The target is a BppU N-terminal domain-containing protein from Paenibacillus.

Target sequence: MAMKNQNFEMFAGDTKNVTVTVTGVDLTGASVKWAMKKSIYNAEPDVYKDTLTGVTITAPDKFVIAFKPADTAALSGGFYHEAEVTDASGNVSTLLSGTITVNRSGV

Starting nanobody, numbered sequentially along the chain: QVQLVESGGGLVQSGDSLRLSCTASGRTLSFFIVGWYRQAPGKRRELVADIFDEDFINYADSVKGRFTISRDNTKDTVYLQMNSLKPEDTAVYYCNAYRILPKDSYWGKGTQVTVSS

Predicted complex (target, then binder):
Amino acid sequence: MAMKNQNFEMFAGDTKNVTVTVTGVDLTGASVKWAMKKSIYNAEPDVYKDTLTGVTITAPDKFVIAFKPADTAALSGGFYHEAEVTDASGNVSTLLSGTITVNRSGV
Amino acid sequence: QVQLVESGGGLVQSGDSLRLSCTASGRTLSFFIVGWYRQAPGKRRELVADIFDEDFINYADSVKGRFTISRDNTKDTVYLQMNSLKPEDTAVYYCNAYRILPKDSYWGKGTQVTVSS
């Protein structure tokens, strides 16, 4: 079961940790992939994180996305984002989706 | 696999309205960003409007206030209501559905909209 409307804002270039609490899935022994993207015309996500780099599962129902300044320093505006889980049994499903607004610092 | 079928195009006069429909088969559109794009002869395909949910809708500046995008997930259908049509709206209108993970993007075959003066 995917959690829709997981929306938030951030400022470009911030260090930011985003904690996500999930329902209906046990993250024990799981892996998570997460990405954000503005346009279908971009070949790659604008930011990508996974449980090897940038995502930490901190509890059976929680994971953290760690943003570094370089991840968003050159970004602005609205983005779609999604997370995908592979559970301990190898089942793959969409975990969440939503939007992220990246605000410029005004410089 | 997702197959997208557009309908509702046609020839109309300036000032008229049309409603385009994009219906999916094979998979639900629930987690897709669904958009309408248009391409006039000799021009690049451009975004007209897209929708993720009721809180995330984008419109091209040239259509704001005249066009409305909506979706009906019970029918796996996305609509584009086009009011106050102008000759410069003449184009082939394409439906697109995409997701980031897994990376999926699907296009319909398009429907012609022609607006005469």

All structures and outcomes here come from comparing computed models, not from measurements.

## Mutant 1

Q: What does D55S/L101F do to the starting nanobody?

A: The mutant is predicted to bind more tightly and becomes the best design so far. In CDR3, F101 keeps leucine's contacts with target K33, W34, A35 and E82 and also reaches Y48 and E84. In CDR2, S55 grazes target T99, where aspartate had no lasting contact. Either mutation could be responsible.

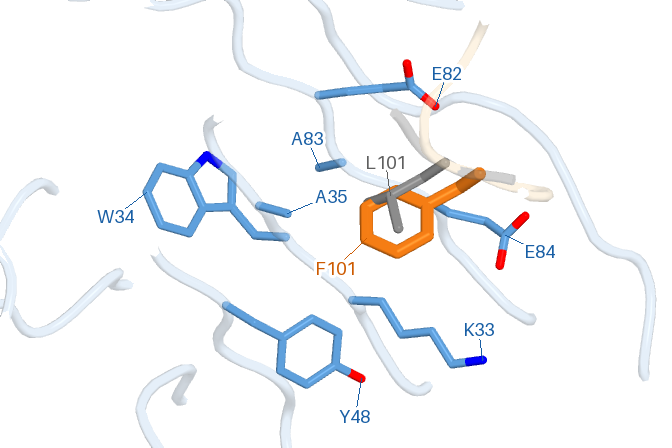
L101F beside target K33, W34, Y48 and E82, with the old side chain gray, the new one orange and target residues blue. In every panel, a dashed line is a polar contact in that particular model; some don't hold up in repeat predictions, and the text doesn't count them.

## Mutant 2

Q: How does Y98N in CDR3 compare?

A: It is level by the score and is not kept. Asparagine still touches target I40 but loses tyrosine's hydrogen bond to target K37, suggesting that this bond contributes little.

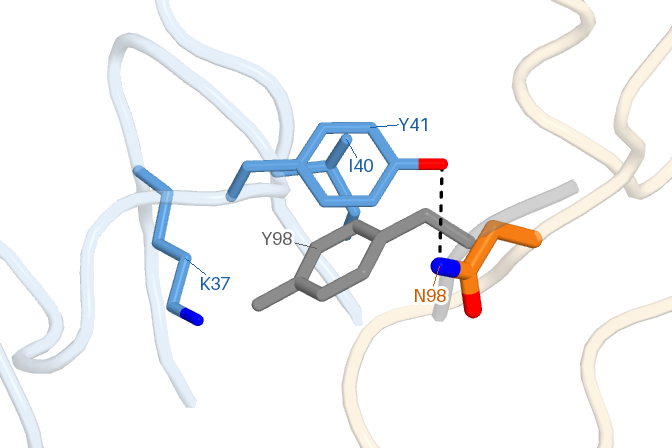
Y98N near target K37, I40 and Y41.

## Mutant 3

Q: What happens with F52Y/I100P/F101E/P102W?

A: Predicted binding is far weaker, and the binder cannot be placed reliably. Binder I100 had made a backbone hydrogen bond to target E82, which proline could disrupt. Glutamate at 101 would also bring negative charge near target E82 and E84, though neither explanation is tested alone.

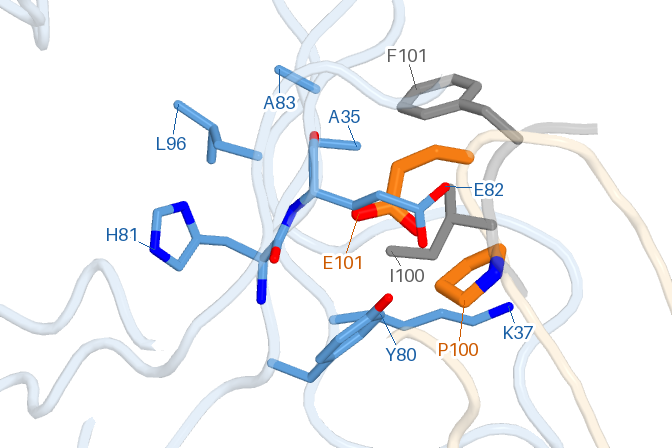
F101E and I100P laid onto the earlier pose, near target A35, Y80 and E82.

## Mutant 4

Q: And D53S/F56Q/I100V?

A: This mutant is far inferior by the score, with no trustworthy pose. Binder F56 had rested against target F79, Y80 and T99, and binder I100 against A35, K37, Y80 and E82. A polar glutamine and a shorter valine may cover that surface poorly.

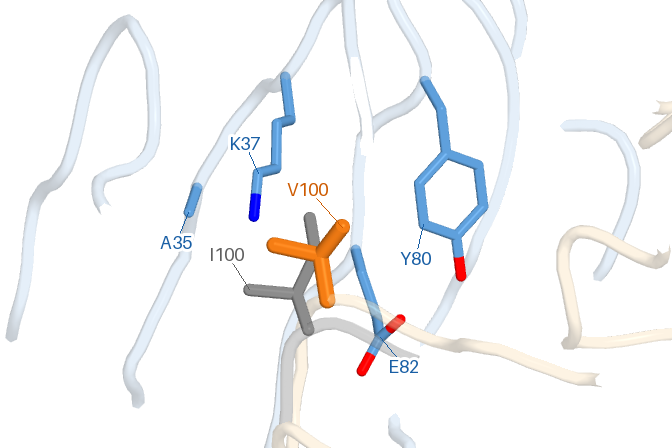
I100V laid onto the earlier pose, beside target A35, K37, Y80 and E82.

## Mutant 5

Q: How does F56Y/I100Y/K103V fare?

A: It is predicted to bind more weakly, and its placement is uncertain. Tyrosine may fit badly in the space that binder I100 occupied, and valine's side chain cannot replace the hydrogen bond from K103 to the backbone of target A43.

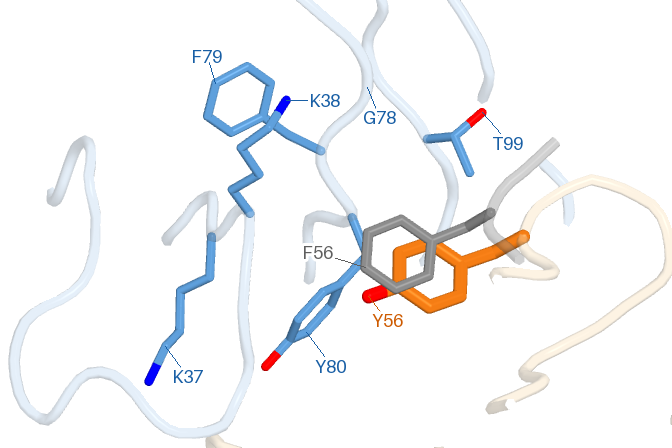
F56Y near target F79, Y80 and T99.

## Mutant 6

Q: What comes of S30R/Y98F/I100L/F101L?

A: Binding is expected to be much weaker. Three CDR3 side chains that met the target's strands change together, and a large charged residue arrives near target K4. Without a dependable pose, the cause stays open.

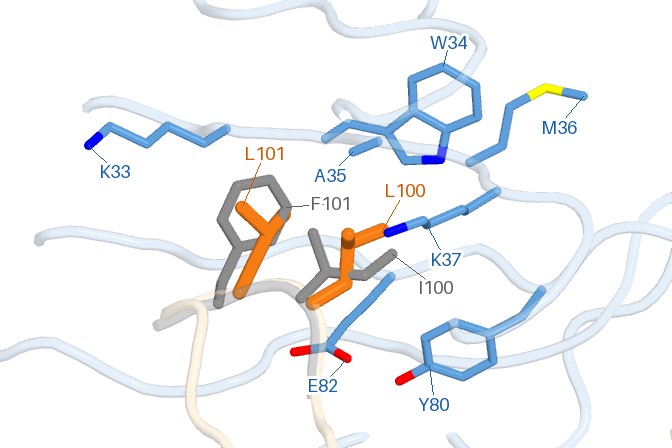
F101L and I100L beside target W34, A35, Y80 and E82.

## Mutant 7

Q: What is the effect of F31L/D50A/P102S?

A: The mutant is superior by the score and is carried forward. In CDR1, L31 retains phenylalanine's contacts with target A2 and K4, while S102 gives up proline's faint touch on target E84. Binder A50 settles against target I40, as do binder L47 and F56. Removing a charge beside this nonpolar loop residue plausibly helps, although D50A is not isolated.

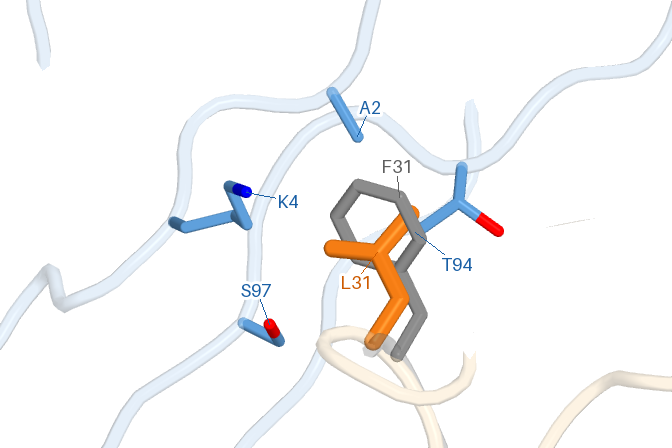
F31L near target A2, K4, T94 and S97.

## Mutant 8

Q: What does F101L do on its own?

A: It is predicted to bind far more weakly, so F101 stays. Leucine keeps all of phenylalanine's target partners, so the local contacts do not explain the drop. Farther away, binder F52 loses target G98 and T99, and binder N58 loses a hydrogen bond to the backbone of target K38.

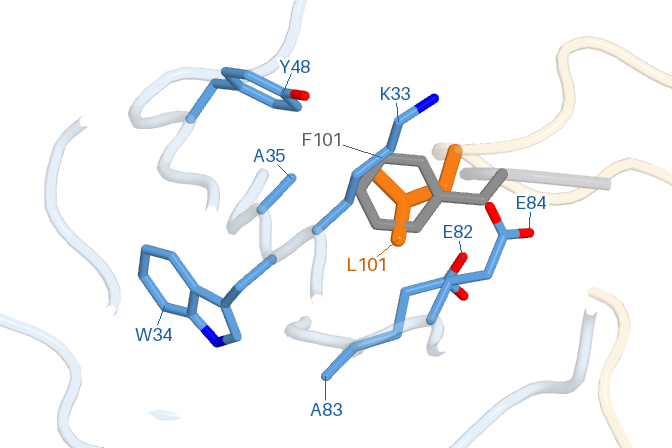
F101L among target K33, W34, Y48 and E82.

## Mutant 9

Q: What about F32Y/Y98F/R99L/F101L?

A: Predicted binding is tighter, making this the best design so far. F98 trades a hydrogen bond to target K37 for packing against I40. L99 lies against target E82 and T94 without arginine's hydrogen bond, L101 lets go of target Y48, and Y32 stays off the interface. New hydrogen bonds link binder T28, L31 and D53 to target K4, S97 and T99, respectively. Since F101L alone was costly, its effect seems either to depend on the accompanying mutations or to be outweighed by them.

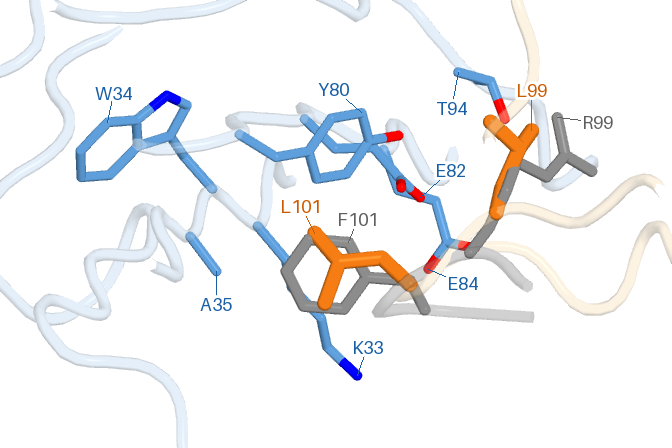
F101L and R99L beside target W34, E82, E84 and T94.

## Mutant 10

Q: Where does L29I in CDR1 land?

A: Predicted binding is essentially unchanged, and L29 stays. Neither side chain holds a contact with the target. Losing the hydrogen bonds from binder T28 to target K4 and binder S102 to target E84 has no evident net cost.

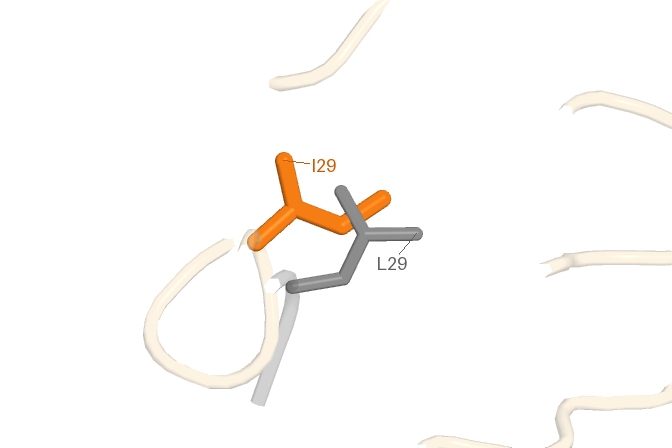
L29I, with no target residue close enough to draw.

## Mutant 11

Q: What follows from N96V, at the start of CDR3?

A: The mutant is superior by the score and becomes the best design so far. Neither residue steadily touches the target, and the contacts offer no clear explanation: binder L101 gains target A83 while others lapse. Valine favors extended backbones and might help support the loop.

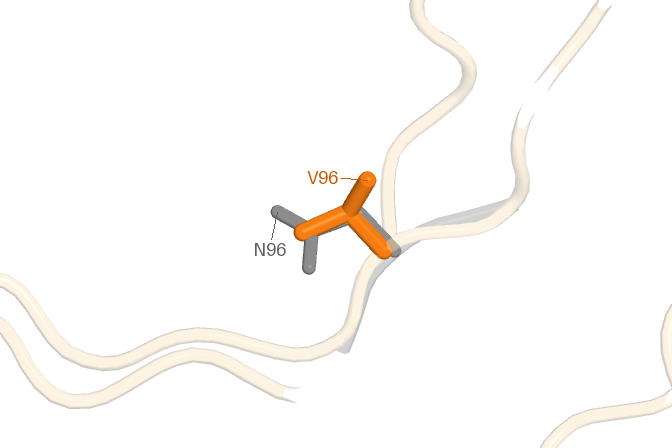
N96V, with no target residue near enough to show.

## Mutant 12

Q: How does restoring starting residues with S55D/V96N/F98Y/L99R play out?

A: The result is predicted to bind far more weakly. Y98 and R99 regain hydrogen bonds to target K37 and T94 but give up packing against I40, E82 and T94. Binder L31 and D53 also lose their hydrogen bonds. Nonpolar packing may suit this patch better, though D55 and N96 could share the blame.

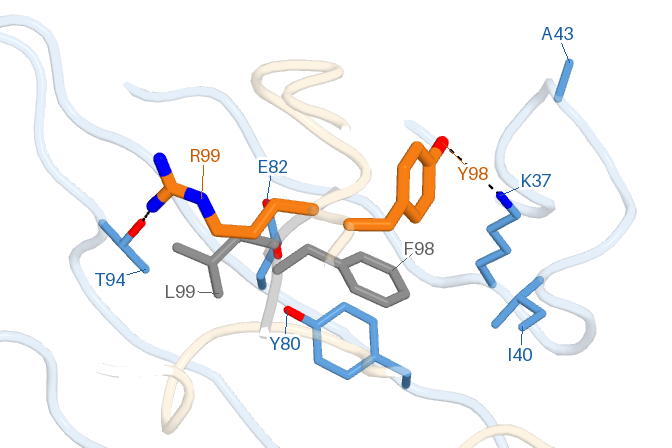
L99R and F98Y near target K37, I40, E82 and T94.

## Mutant 13

Q: What does L31G/N58H/Y59L/S102R bring?

A: By the score, it is far inferior. G31 keeps the backbone bond to target S97 but has no side chain to cover A2 and K4. H58 loses asparagine's contact with target S39 and its hydrogen bond to the I40 backbone, and L59 no longer brushes target Y41. R102 reaches target E84, S93 and T94 without rescuing the combination.

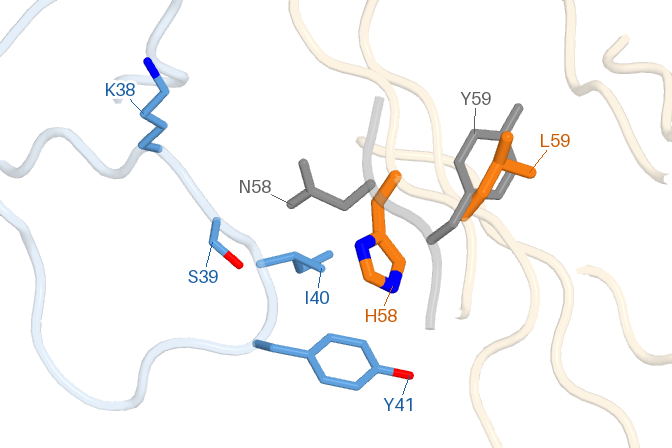
N58H and Y59L along target K38, S39, I40 and Y41.

## Mutant 14

Q: How does L99R behave alone?

A: It is predicted to bind more weakly. Arginine lies against target E82 and T94 as leucine does, while binder F56 slips off target I40. Despite the nearby glutamate, a compact nonpolar side chain appears to fit better than a flexible, positively charged one.

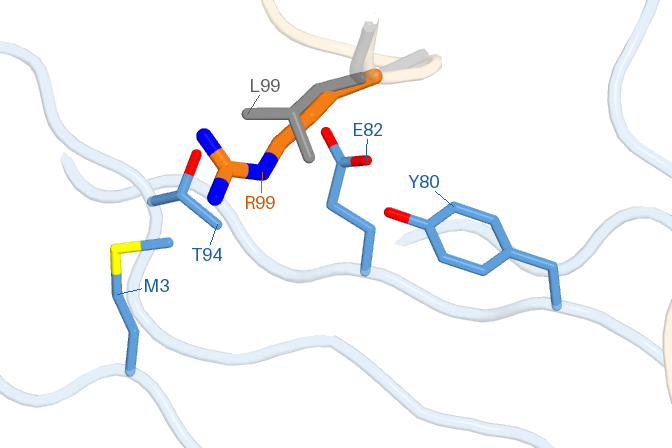
L99R beside target Y80, E82 and T94.

## Mutant 15

Q: And S55G in CDR2?

A: Modelled binding is much weaker. Glycine loses serine's contact with target T99, and neighboring binder F56 again leaves target I40. Beyond removing a small side chain, glycine may loosen the turn that positions F56.

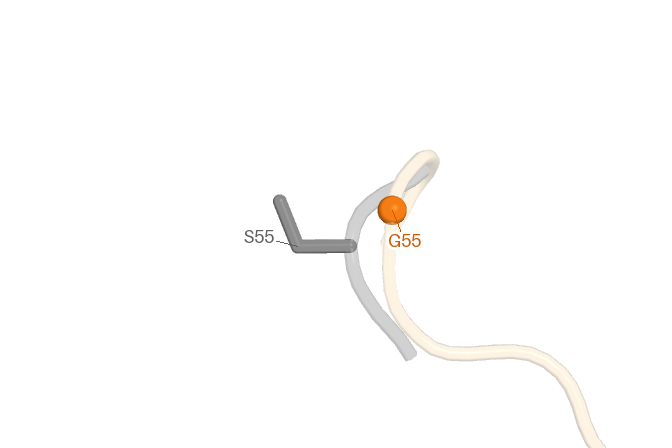
S55G, with the old binder laid onto the new pose and no target residue close enough to draw.

## Mutant 16

Q: What is the outcome of S102I?

A: It is inferior by the score. Isoleucine touches target E84, V92, S93 and T94, but serine's backbone hydrogen bond to E84 disappears. The branched side chain may shift the backbone at a cost the extra packing cannot repay.

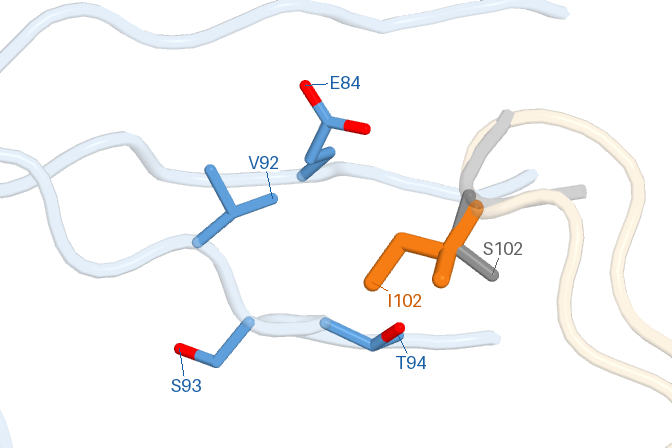
S102I near target E84, V92, S93 and T94.

## Mutant 17

Q: How does F56W/L99D/I100Y/L101I turn out?

A: It is predicted to bind far more weakly, in a different pose. CDR3 loses its backbone bonds to target E82: D99 disengages, Y100 moves toward target N5 and S97, and I101 ends up at target K4. W56 lies against target G78, F79 and T99. Repulsion between binder D99 and target E82 could contribute, as could the bulkier rings.

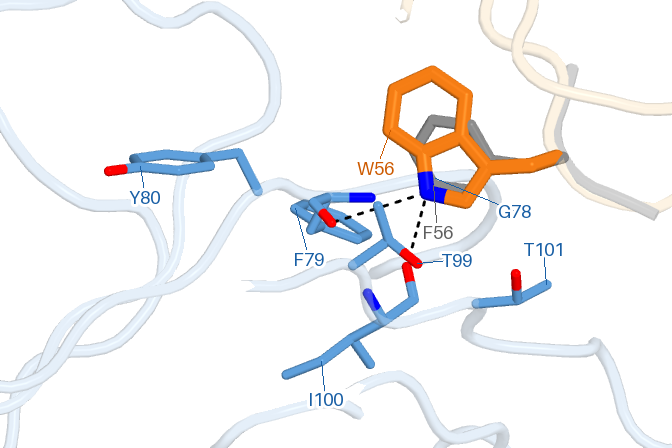
F56W near target G78, F79 and T99, with the old binder laid onto the new pose.

## Mutant 18

Q: Where does L29I/L31F/S55D/L99R stand?

A: Expected binding is weaker. F31 and R99 keep the same target partners, but D55 only skims target G78 and T99. Binder D53 loses its hydrogen bond to target T99, and binder F56 leaves target I40. L99R was unfavorable alone, so it may account for much of the decline.

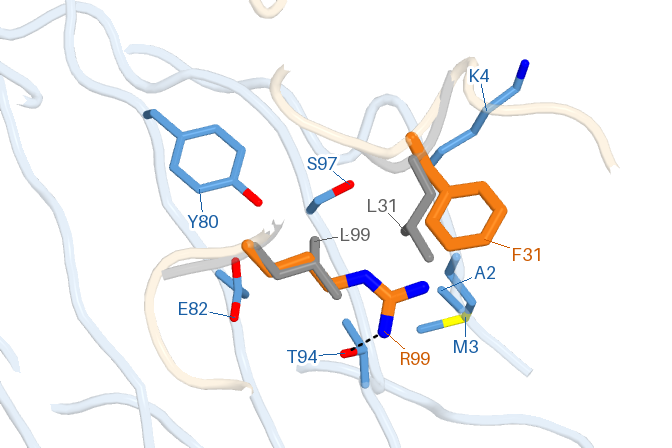
L31F and L99R beside target A2, K4, E82 and T94.

## Mutant 19

Q: What does R27K do in CDR1?

A: It roughly ties by the score and is not adopted. The swap preserves a positive charge at a position with no persistent target contact.

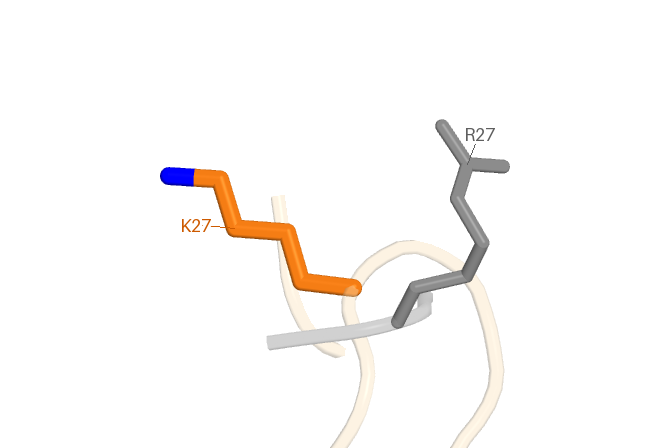
R27K, with no target residue within drawing range.

## The resulting design

Mutant 11 is the best overall and is predicted to bind far more tightly than the start, with a confidently modelled interface. It carries F31L/F32Y/D50A/D55S/N96V/Y98F/R99L/P102S, with position 101 back at leucine.

Final sequence: QVQLVESGGGLVQSGDSLRLSCTASGRTLSLYIVGWYRQAPGKRRELVAAIFDESFINYADSVKGRFTISRDNTKDTVYLQMNSLKPEDTAVYYCVAFLILSKDSYWGKGTQVTVSS

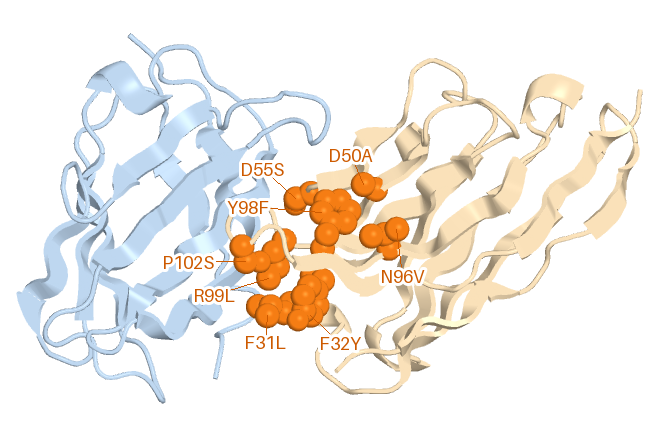
The final complex, with the target pale blue, the binder pale orange and side chains that differ from the start as orange spheres.

## What this target wants

The predictions favor a nonpolar CDR3 whose backbone bonds to the target strand carrying E82 and E84. Binder L99 covers target E82 and T94, binder I100 meets K37 and Y80, and binder L101 spans K33 to A35. Leucine at 101 succeeds alongside Y32, F98 and L99, whereas phenylalanine is strongly preferred before they arrive. Serine suits 102, and valine helps at 96 without steady contact.

Around target I40 and Y41, the favored design offers nonpolar L47, F56 and F98, plus a hydrogen bond from N58. Binder F52 and F56 put aromatic rings against target Y80, small polar D53 and S55 meet target T99, and binder L31 covers target A2 and K4.

The predictions argue against glycine at binder position 55, arginine at 99 and isoleucine at 102. Every mutant that replaces binder I100 or F56 also fares worse, though always with other mutations present, so both are best kept.